Designing a helical minibinder for a PilZ domain-containing protein

How can a small helical protein grip a surface built mostly from beta strands, where oily side chains lie among polar and charged ones? It has to shield the nonpolar groups from water without leaving buried polar groups short of partners. That is the problem posed by this site on a PilZ domain-containing protein from Oligoflexales.

Target sequence: MSGQAVRRRYIRAAPDDNEYVQIDHKLEGDFTFSYAALVVEESPLGGCSIVCLDSVGLEKGSVCRMKVGHMAPLRSEIVWVKVLDEHVVRLGVKFLE

Starting binder, 63 residues long: MSSRRIARRMLRFLREMAEEAARRGDRSELRAIIKMARKIIRIFEIEDDEARALLEYLEELLQ

Structure prediction before any mutation:
Amino acid sequence: MSGQAVRRRYIRAAPDDNEYVQIDHKLEGDFTFSYAALVVEESPLGGCSIVCLDSVGLEKGSVCRMKVGHMAPLRSEIVWVKVLDEHVVRLGVKFLE
Amino acid sequence: MSSRRIARRMLRFLREMAEEAARRGDRSELRAIIKMARKIIRIFEIEDDEARALLEYLEELLQ
């Protein structure tokens, strides 16, 4: 029986097919949903950018856990924040694993 | 992608999550999902029958 390694999912962003993200502000314990987001762009350097509400309360330097699609939660750091619209932000995310 | 399109995709995602949480009996997650859905609807000013029906549906899952 061959083992199947858990791998970070390949992310492809298209206008109508954004991947869903669940955010948990806690760094330990069972993963629980706090906020939802959408993946907008993936980075070849092991990260992505996401769009969510500004009430998410994450700033540059914040660390949280994120589930992208059905992947296991990944420890994640916010490396930049850009305001897109009233109440909408785009966050640059680096996966720490 | 426009803000309104982003909001509608987030609502679709939340509905799917809510249905799964309901199957697991996770009422805490259901309440969090409903709270998020209400925020999205308010912030993006989604004032149509579909959004109203969604909130009613999510509340029924919690019942």

All structures and binding outcomes here are computed predictions, and none has been checked by experiment. Each candidate is made from the running best, which at first is the starting design, and is compared with it.

Candidate 1. The binder's Ile6 lies in its first helix and has no assignable contacts, because the starting design cannot be placed reliably on the target. Does Ile6Val reduce the binder's predicted affinity? Result: No, predicted affinity seems steady. Valine is one carbon smaller and similarly branched, and the binder's placement remains just as uncertain. The starting design stays the running best.

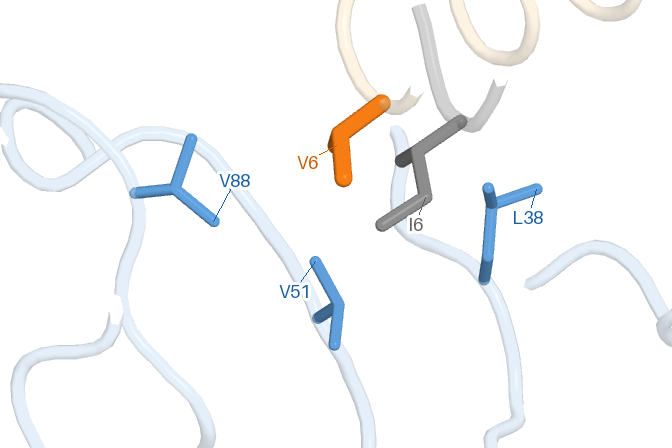
Close-up of Ile6Val, with the old side chain in gray, the new one in orange and the target's Leu38, Val51 and Val88 in blue. The close-ups each come from a single predicted structure, whose polar contacts are dashed; the text follows the consensus of the predictions, so the two can differ.

Candidate 2. The binder's Met17, in the first helix, and Met36, in the second, also have no dependable partners. If Met17Leu/Met36His were made, would you expect a stronger or weaker binder? Result: Stronger, by prediction. The binder now takes up a defined position, with Leu17 against the target's Gln22 and Phe33. Its His36 rests on the target's Phe33, Tyr35 and Ala36 and hydrogen bonds to the backbone of Ala36. Less flexible side chains and a directional bond may help fix the helices in place, though neither substitution can be credited alone. Both are carried forward.

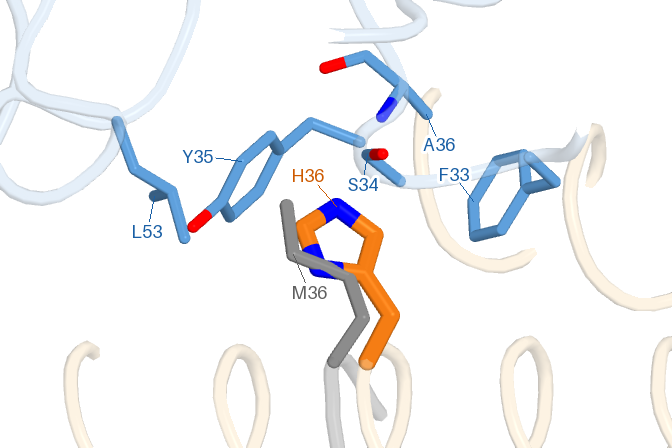
Met36His beside the target's Phe33, Ser34, Tyr35, Ala36 and Leu53.

Candidate 3. The binder's Leu14, in the first helix, touches the target's Phe33, while Lys39, in the second, lies against the target's Leu53 and hydrogen bonds to its Ser55. Does Leu14Trp/Lys39Arg gain or lose predicted affinity compared with the running best? Result: It loses a great deal of predicted affinity. No reliable binding position remains, and the pair is dropped. Tryptophan may be too bulky for leucine's space, or arginine may fit poorly, but the effects cannot be separated.

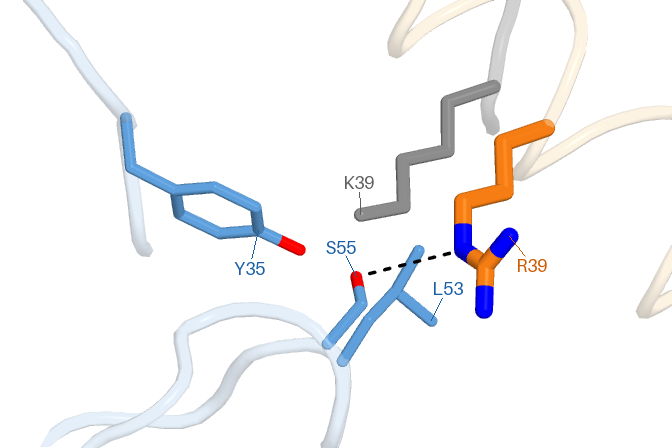
Lys39Arg with the target's Tyr35, Leu53 and Ser55.

Candidate 4. Ala32, in the binder's second helix, only grazes the target's Phe33. True or false: Ala32Phe would cost the binder some of its predicted binding? Result: True, binding is lost in the model. The variant cannot be placed with confidence, which suggests that a large ring here disturbs the way the helix meets the target. Alanine stays.

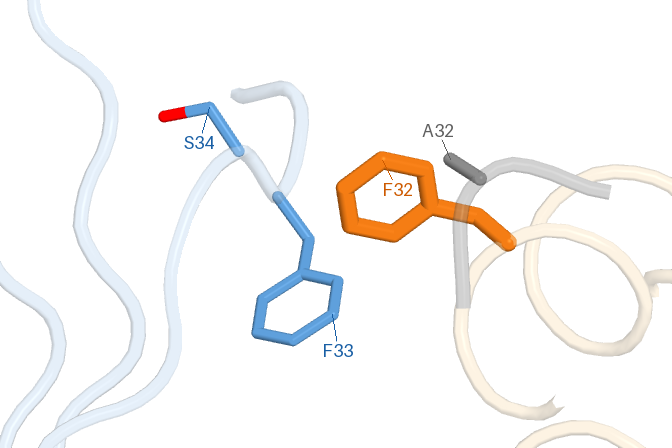
Ala32Phe near the target's Phe33 and Ser34.

Candidate 5. Glu20, in the binder's first helix, makes only glancing contact with the target's His70. Is the Glu20Leu variant predicted to bind less well than the running best? Result: Yes, less well, according to the prediction. Its position on the target becomes uncertain, and it is set aside. Glutamate's charge may be useful at this edge of the interface, but so faint a contact does not explain the loss.

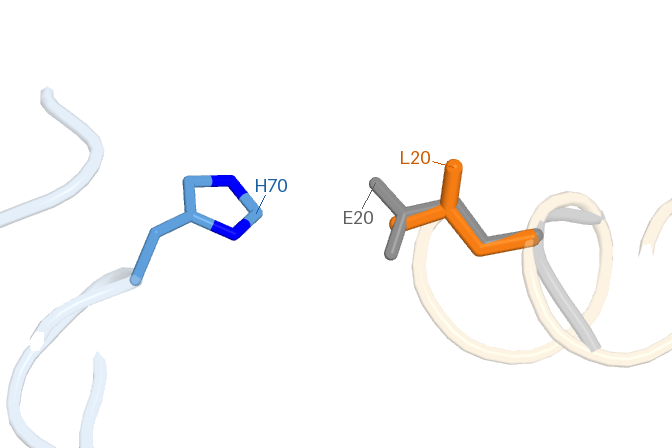
Glu20Leu near the target's His70, with the variant laid onto the earlier design's pose.

Candidate 6. The binder therefore still has Glu20 just within reach of the target's His70. Does Glu20His reduce the binder's predicted affinity? Result: Yes, predicted affinity seems to decrease. Again no dependable arrangement emerges. A nonpolar and a polar replacement have both fallen short, and both remove a negative charge, so that charge may matter to the interface or to the binder's own helix. Glu20 is kept.

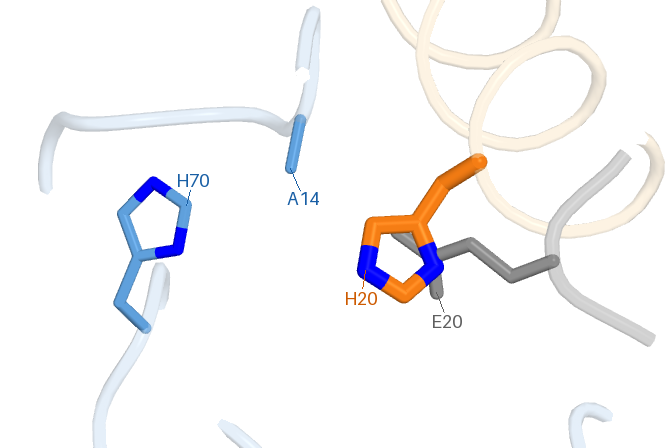
Glu20His with the target's Ala14 and His70.

Candidate 7. Met10, in the binder's first helix, lies against the target's Ala36 and Leu38. If Met10Leu were made, would you expect a stronger or weaker binder? Result: Stronger, in the model. Leu10 keeps those partners and also reaches the target's Ala37. Leucine's forked end probably matches this nonpolar stretch of strand well, and it has less freedom to lose on binding than methionine. This candidate becomes the running best.

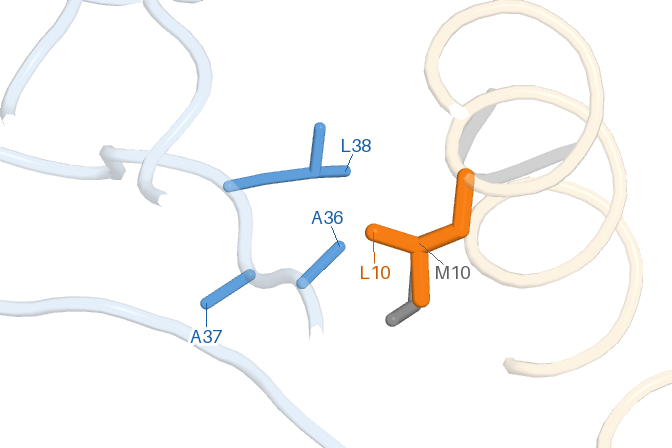
Met10Leu beside the target's Ala36, Ala37 and Leu38.

Candidate 8. In the running best, Ile6 of the first helix rests on the target's Val51. Does Ile6Ser gain or lose predicted affinity? Result: It loses predicted affinity. Ser6 merely brushes the target's Leu38. Elsewhere, the binder's Ile43 picks up the target's Leu53, while its Phe44 parts from the target's His87. Serine is probably too small and polar to cover this oily patch. Valine, tolerated earlier, is still nonpolar, although that comparison involved a binder with no settled position. Ile6 stays.

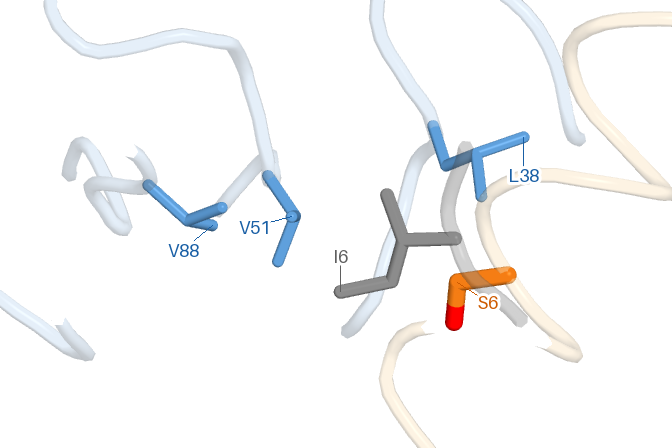
Ile6Ser with the target's Leu38, Val51 and Val88.

Candidate 9. Phe13, in the binder's first helix, spreads across the target's Tyr20, Val21, Gln22 and Ala36. True or false: Phe13Glu would cost the binder some of its predicted binding? Result: True, and the predicted loss is large. The binder no longer has a trustworthy placement. The likely cause is that a broad nonpolar ring gives way to a charge that is costly to take out of water. Phe13 is retained.

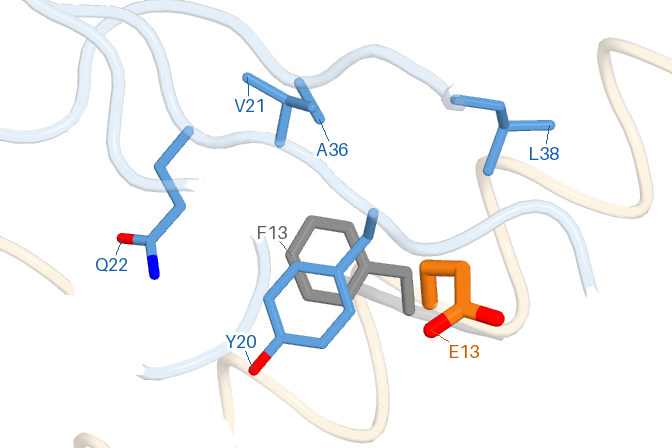
Phe13Glu among the target's Tyr20, Val21, Gln22, Ala36 and Leu38.

Candidate 10. Leu10, in the binder's first helix, contacts the target's Ala36, Ala37 and Leu38. Is the Leu10Ile variant expected to bind less well than the running best? Result: Yes, it is predicted to bind less well. Ile10 touches only the target's Leu38. Isoleucine has the same atoms as leucine but branches next to the backbone, which probably puts its bulk out of reach of the target's alanines. Leucine stays.

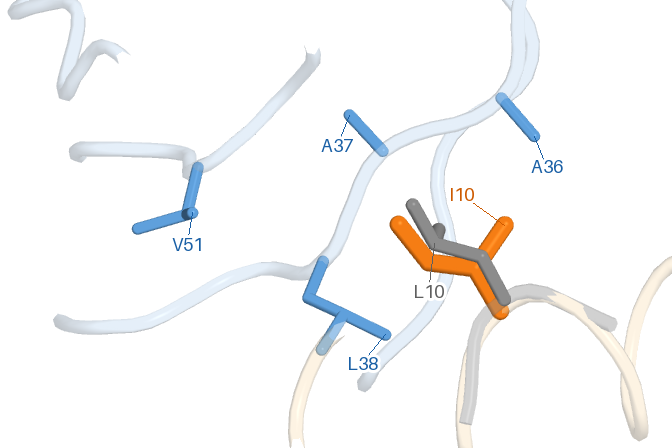
Leu10Ile with the target's Ala36, Ala37, Leu38 and Val51.

Candidate 11. Ala32, in the binder's second helix, still has only slight contact with the target's Phe33. Does Ala32Tyr reduce the binder's predicted affinity? Result: Yes, predicted affinity seems to fall sharply. Yet Tyr32 lies against the target's Phe33 and Ser34 and hydrogen bonds to the backbone of Ser34, so the contacts do not explain the outcome. Since phenylalanine also does poorly here, a large ring may interfere with the seating of the wider interface. The substitution is discarded.

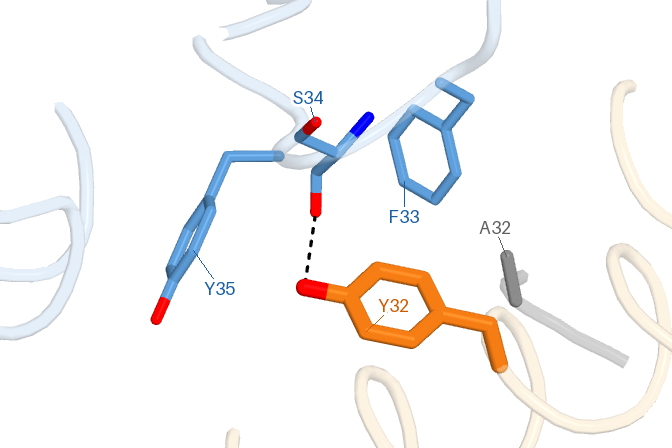
Ala32Tyr beside the target's Phe33, Ser34 and Tyr35.

Candidate 12. In the binder's first helix, Arg9 leans on the target's Leu38, and Leu17 meets the target's Gln22 and Phe33. If Arg9Val/Leu17Tyr were made, would you expect a stronger or weaker binder? Result: Much weaker, by prediction. No clear binding position survives. Valine lacks arginine's reach and charge and is less suited to a helix, while tyrosine may crowd the target's Phe33. Either or both could be responsible, and neither is kept.

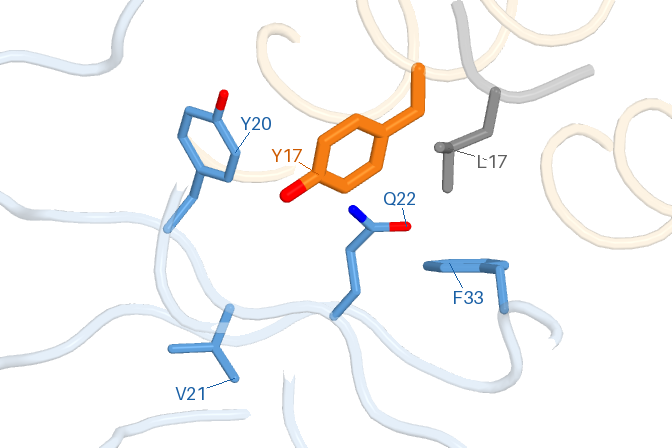
Leu17Tyr with the target's Tyr20, Val21, Gln22 and Phe33.

Candidate 13. The binder's Leu10 continues to span the target's Ala36, Ala37 and Leu38. Does Leu10Val gain or lose predicted affinity compared with the running best? Result: It loses predicted affinity by a wide margin. Like isoleucine, Val10 reaches only the target's Leu38. Valine also branches next to the backbone and is shorter still, which supports the idea that this position needs reach and shape as well as nonpolar character. Leu10 remains.

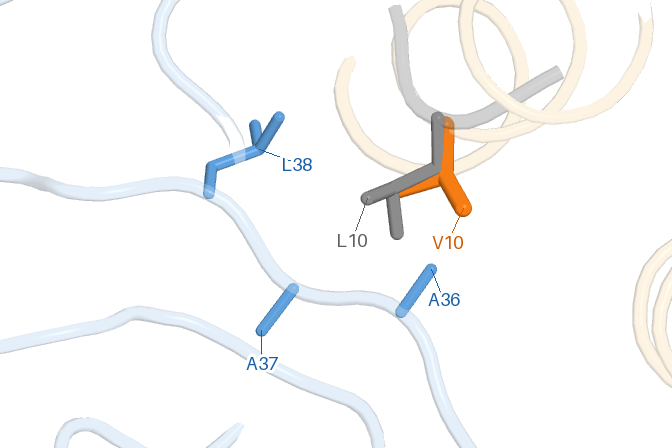
Leu10Val beside the target's Ala36, Ala37 and Leu38.

Candidate 14. In the running best, Lys39 of the second helix lies along the target's Leu53. True or false: the charge reversal Lys39Glu would cost the binder some of its predicted binding? Result: False; it gains predicted binding. Glu39 keeps the contact with Leu53 and hydrogen bonds to the target's Tyr35 and Ser55. A carboxylate is a good acceptor for hydroxyl groups such as theirs, which plausibly accounts for the gain. Lys39Glu is carried forward.

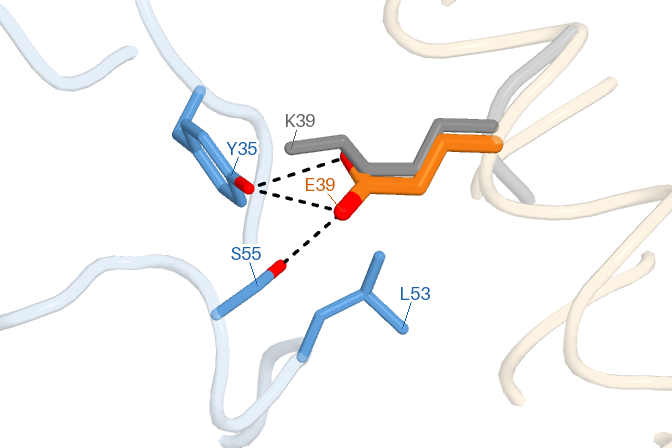
Lys39Glu with the target's Tyr35, Leu53 and Ser55.

Candidate 15. Ile43, late in the binder's second helix, touches the target's His87. Is the Ile43Val variant predicted to bind less well than the running best? Result: No, it is predicted to bind better. Val43 still meets His87, and the binder's Met1 now settles against the target's Leu38. The smaller side chain may permit a small adjustment of the whole binder, though the local contacts offer no clear explanation. This candidate becomes the running best.

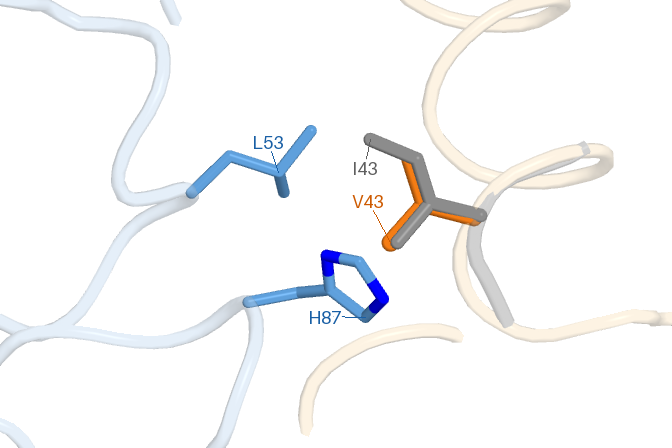
Ile43Val near the target's Leu53 and His87, with the old binder laid onto the new pose.

Candidate 16. Ile40, in the binder's second helix, presses against the target's Leu53. Does Ile40Ala reduce the binder's predicted affinity? Result: Yes, predicted affinity seems to drop steeply. Ala40 scarcely reaches Leu53. The binder's His36 now contacts that leucine, while its Phe13 loses the target's Val21. Removing isoleucine's bulk probably leaves a hollow in the nonpolar packing, with effects that spread to both helices. Ile40 is kept.

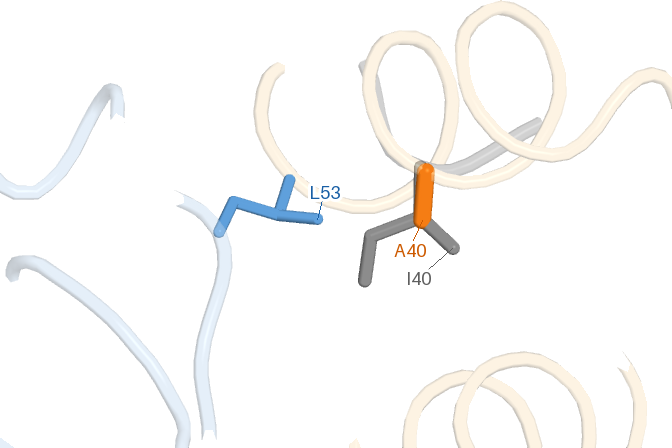
Ile40Ala beside the target's Leu53.

Candidate 17. Asp49, in the binder's third helix, has no lasting contact with the target. If Asp49Glu were made, would you expect a stronger or weaker binder? Result: Neither; predicted binding is comparable to before. Glu49 also stays clear of the target, and keeping the same charge away from the interface presumably changes little. The binder's Met1 loses its contact with the target's Leu38, which suggests that this contact is dispensable. The running best is unchanged.

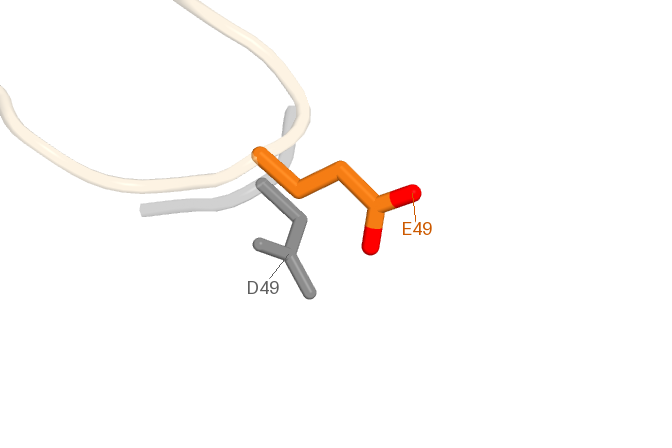
Asp49Glu, with no target residue close enough to be drawn.

Candidate 18. Ser28, early in the binder's second helix, has no consistent partner on the target. Does Ser28Arg gain or lose predicted affinity compared with the running best? Result: Neither; predicted affinity is about the same. Arg28 finds no steady partner either, and its long charged side chain is probably accommodated in water. The substitution is not adopted.

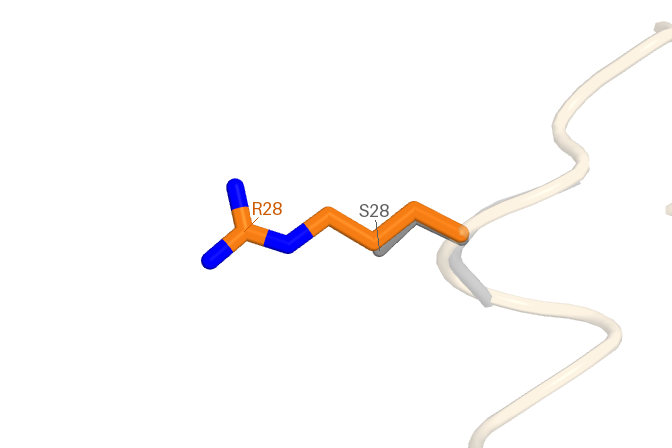
Ser28Arg, with no target residue near enough to appear.

The best design overall is candidate 15, which carries Met10Leu/Met17Leu/Met36His/Lys39Glu/Ile43Val. It is predicted to bind far better than the starting design, and its interface is modelled with confidence.

Final sequence: MSSRRIARRLLRFLRELAEEAARRGDRSELRAIIKHAREIIRVFEIEDDEARALLEYLEELLQ

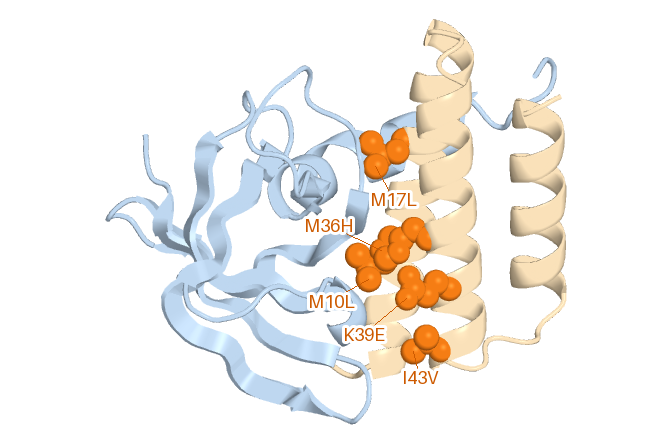
The whole final complex, with the target in pale blue, the binder in pale orange and the side chains that differ from the start as orange spheres.

What does this target want from a binder? The predictions favor two helices that lay closely fitted nonpolar side chains across its strands. On the binder's first helix, that means a nonpolar residue such as Ile6 for the target's Val51, leucine at position 10 for the target's Ala36 and Ala37, and the ring of Phe13 for the target's Tyr20, Val21, Gln22 and Ala36. The binder's Leu14, Leu17, Glu29 and Ile33 gather around the target's Phe33. On the second helix, Ile40 and Phe44 cover the target's Leu53, with bulk favored at position 40, while valine is preferred to isoleucine at position 43, beside the target's His87.

The favored design also places polar groups where they have partners. Its His36, introduced together with Leu17, bonds to the backbone of the target's Ala36, and its Glu39 bonds to the target's Tyr35 and Ser55. In the final model, the binder's Ser3 hydrogen bonds to the target's Asp85, its Arg9 forms salt bridges with the target's Asp16 and Glu19, and its Arg12 pairs with that same Asp16, although no candidate tests these last interactions in isolation.

The predictions disfavor serine at binder position 6, isoleucine or valine at 10, glutamate at 13, leucine or histidine in place of Glu20, aromatic rings at 32 and alanine at 40. Large aromatics at 14 and 17 are also suspect, though each appears only alongside another substitution. Above all, they favor side chains whose size and shape fit the surface, since an added contact alone does not ensure better predicted binding.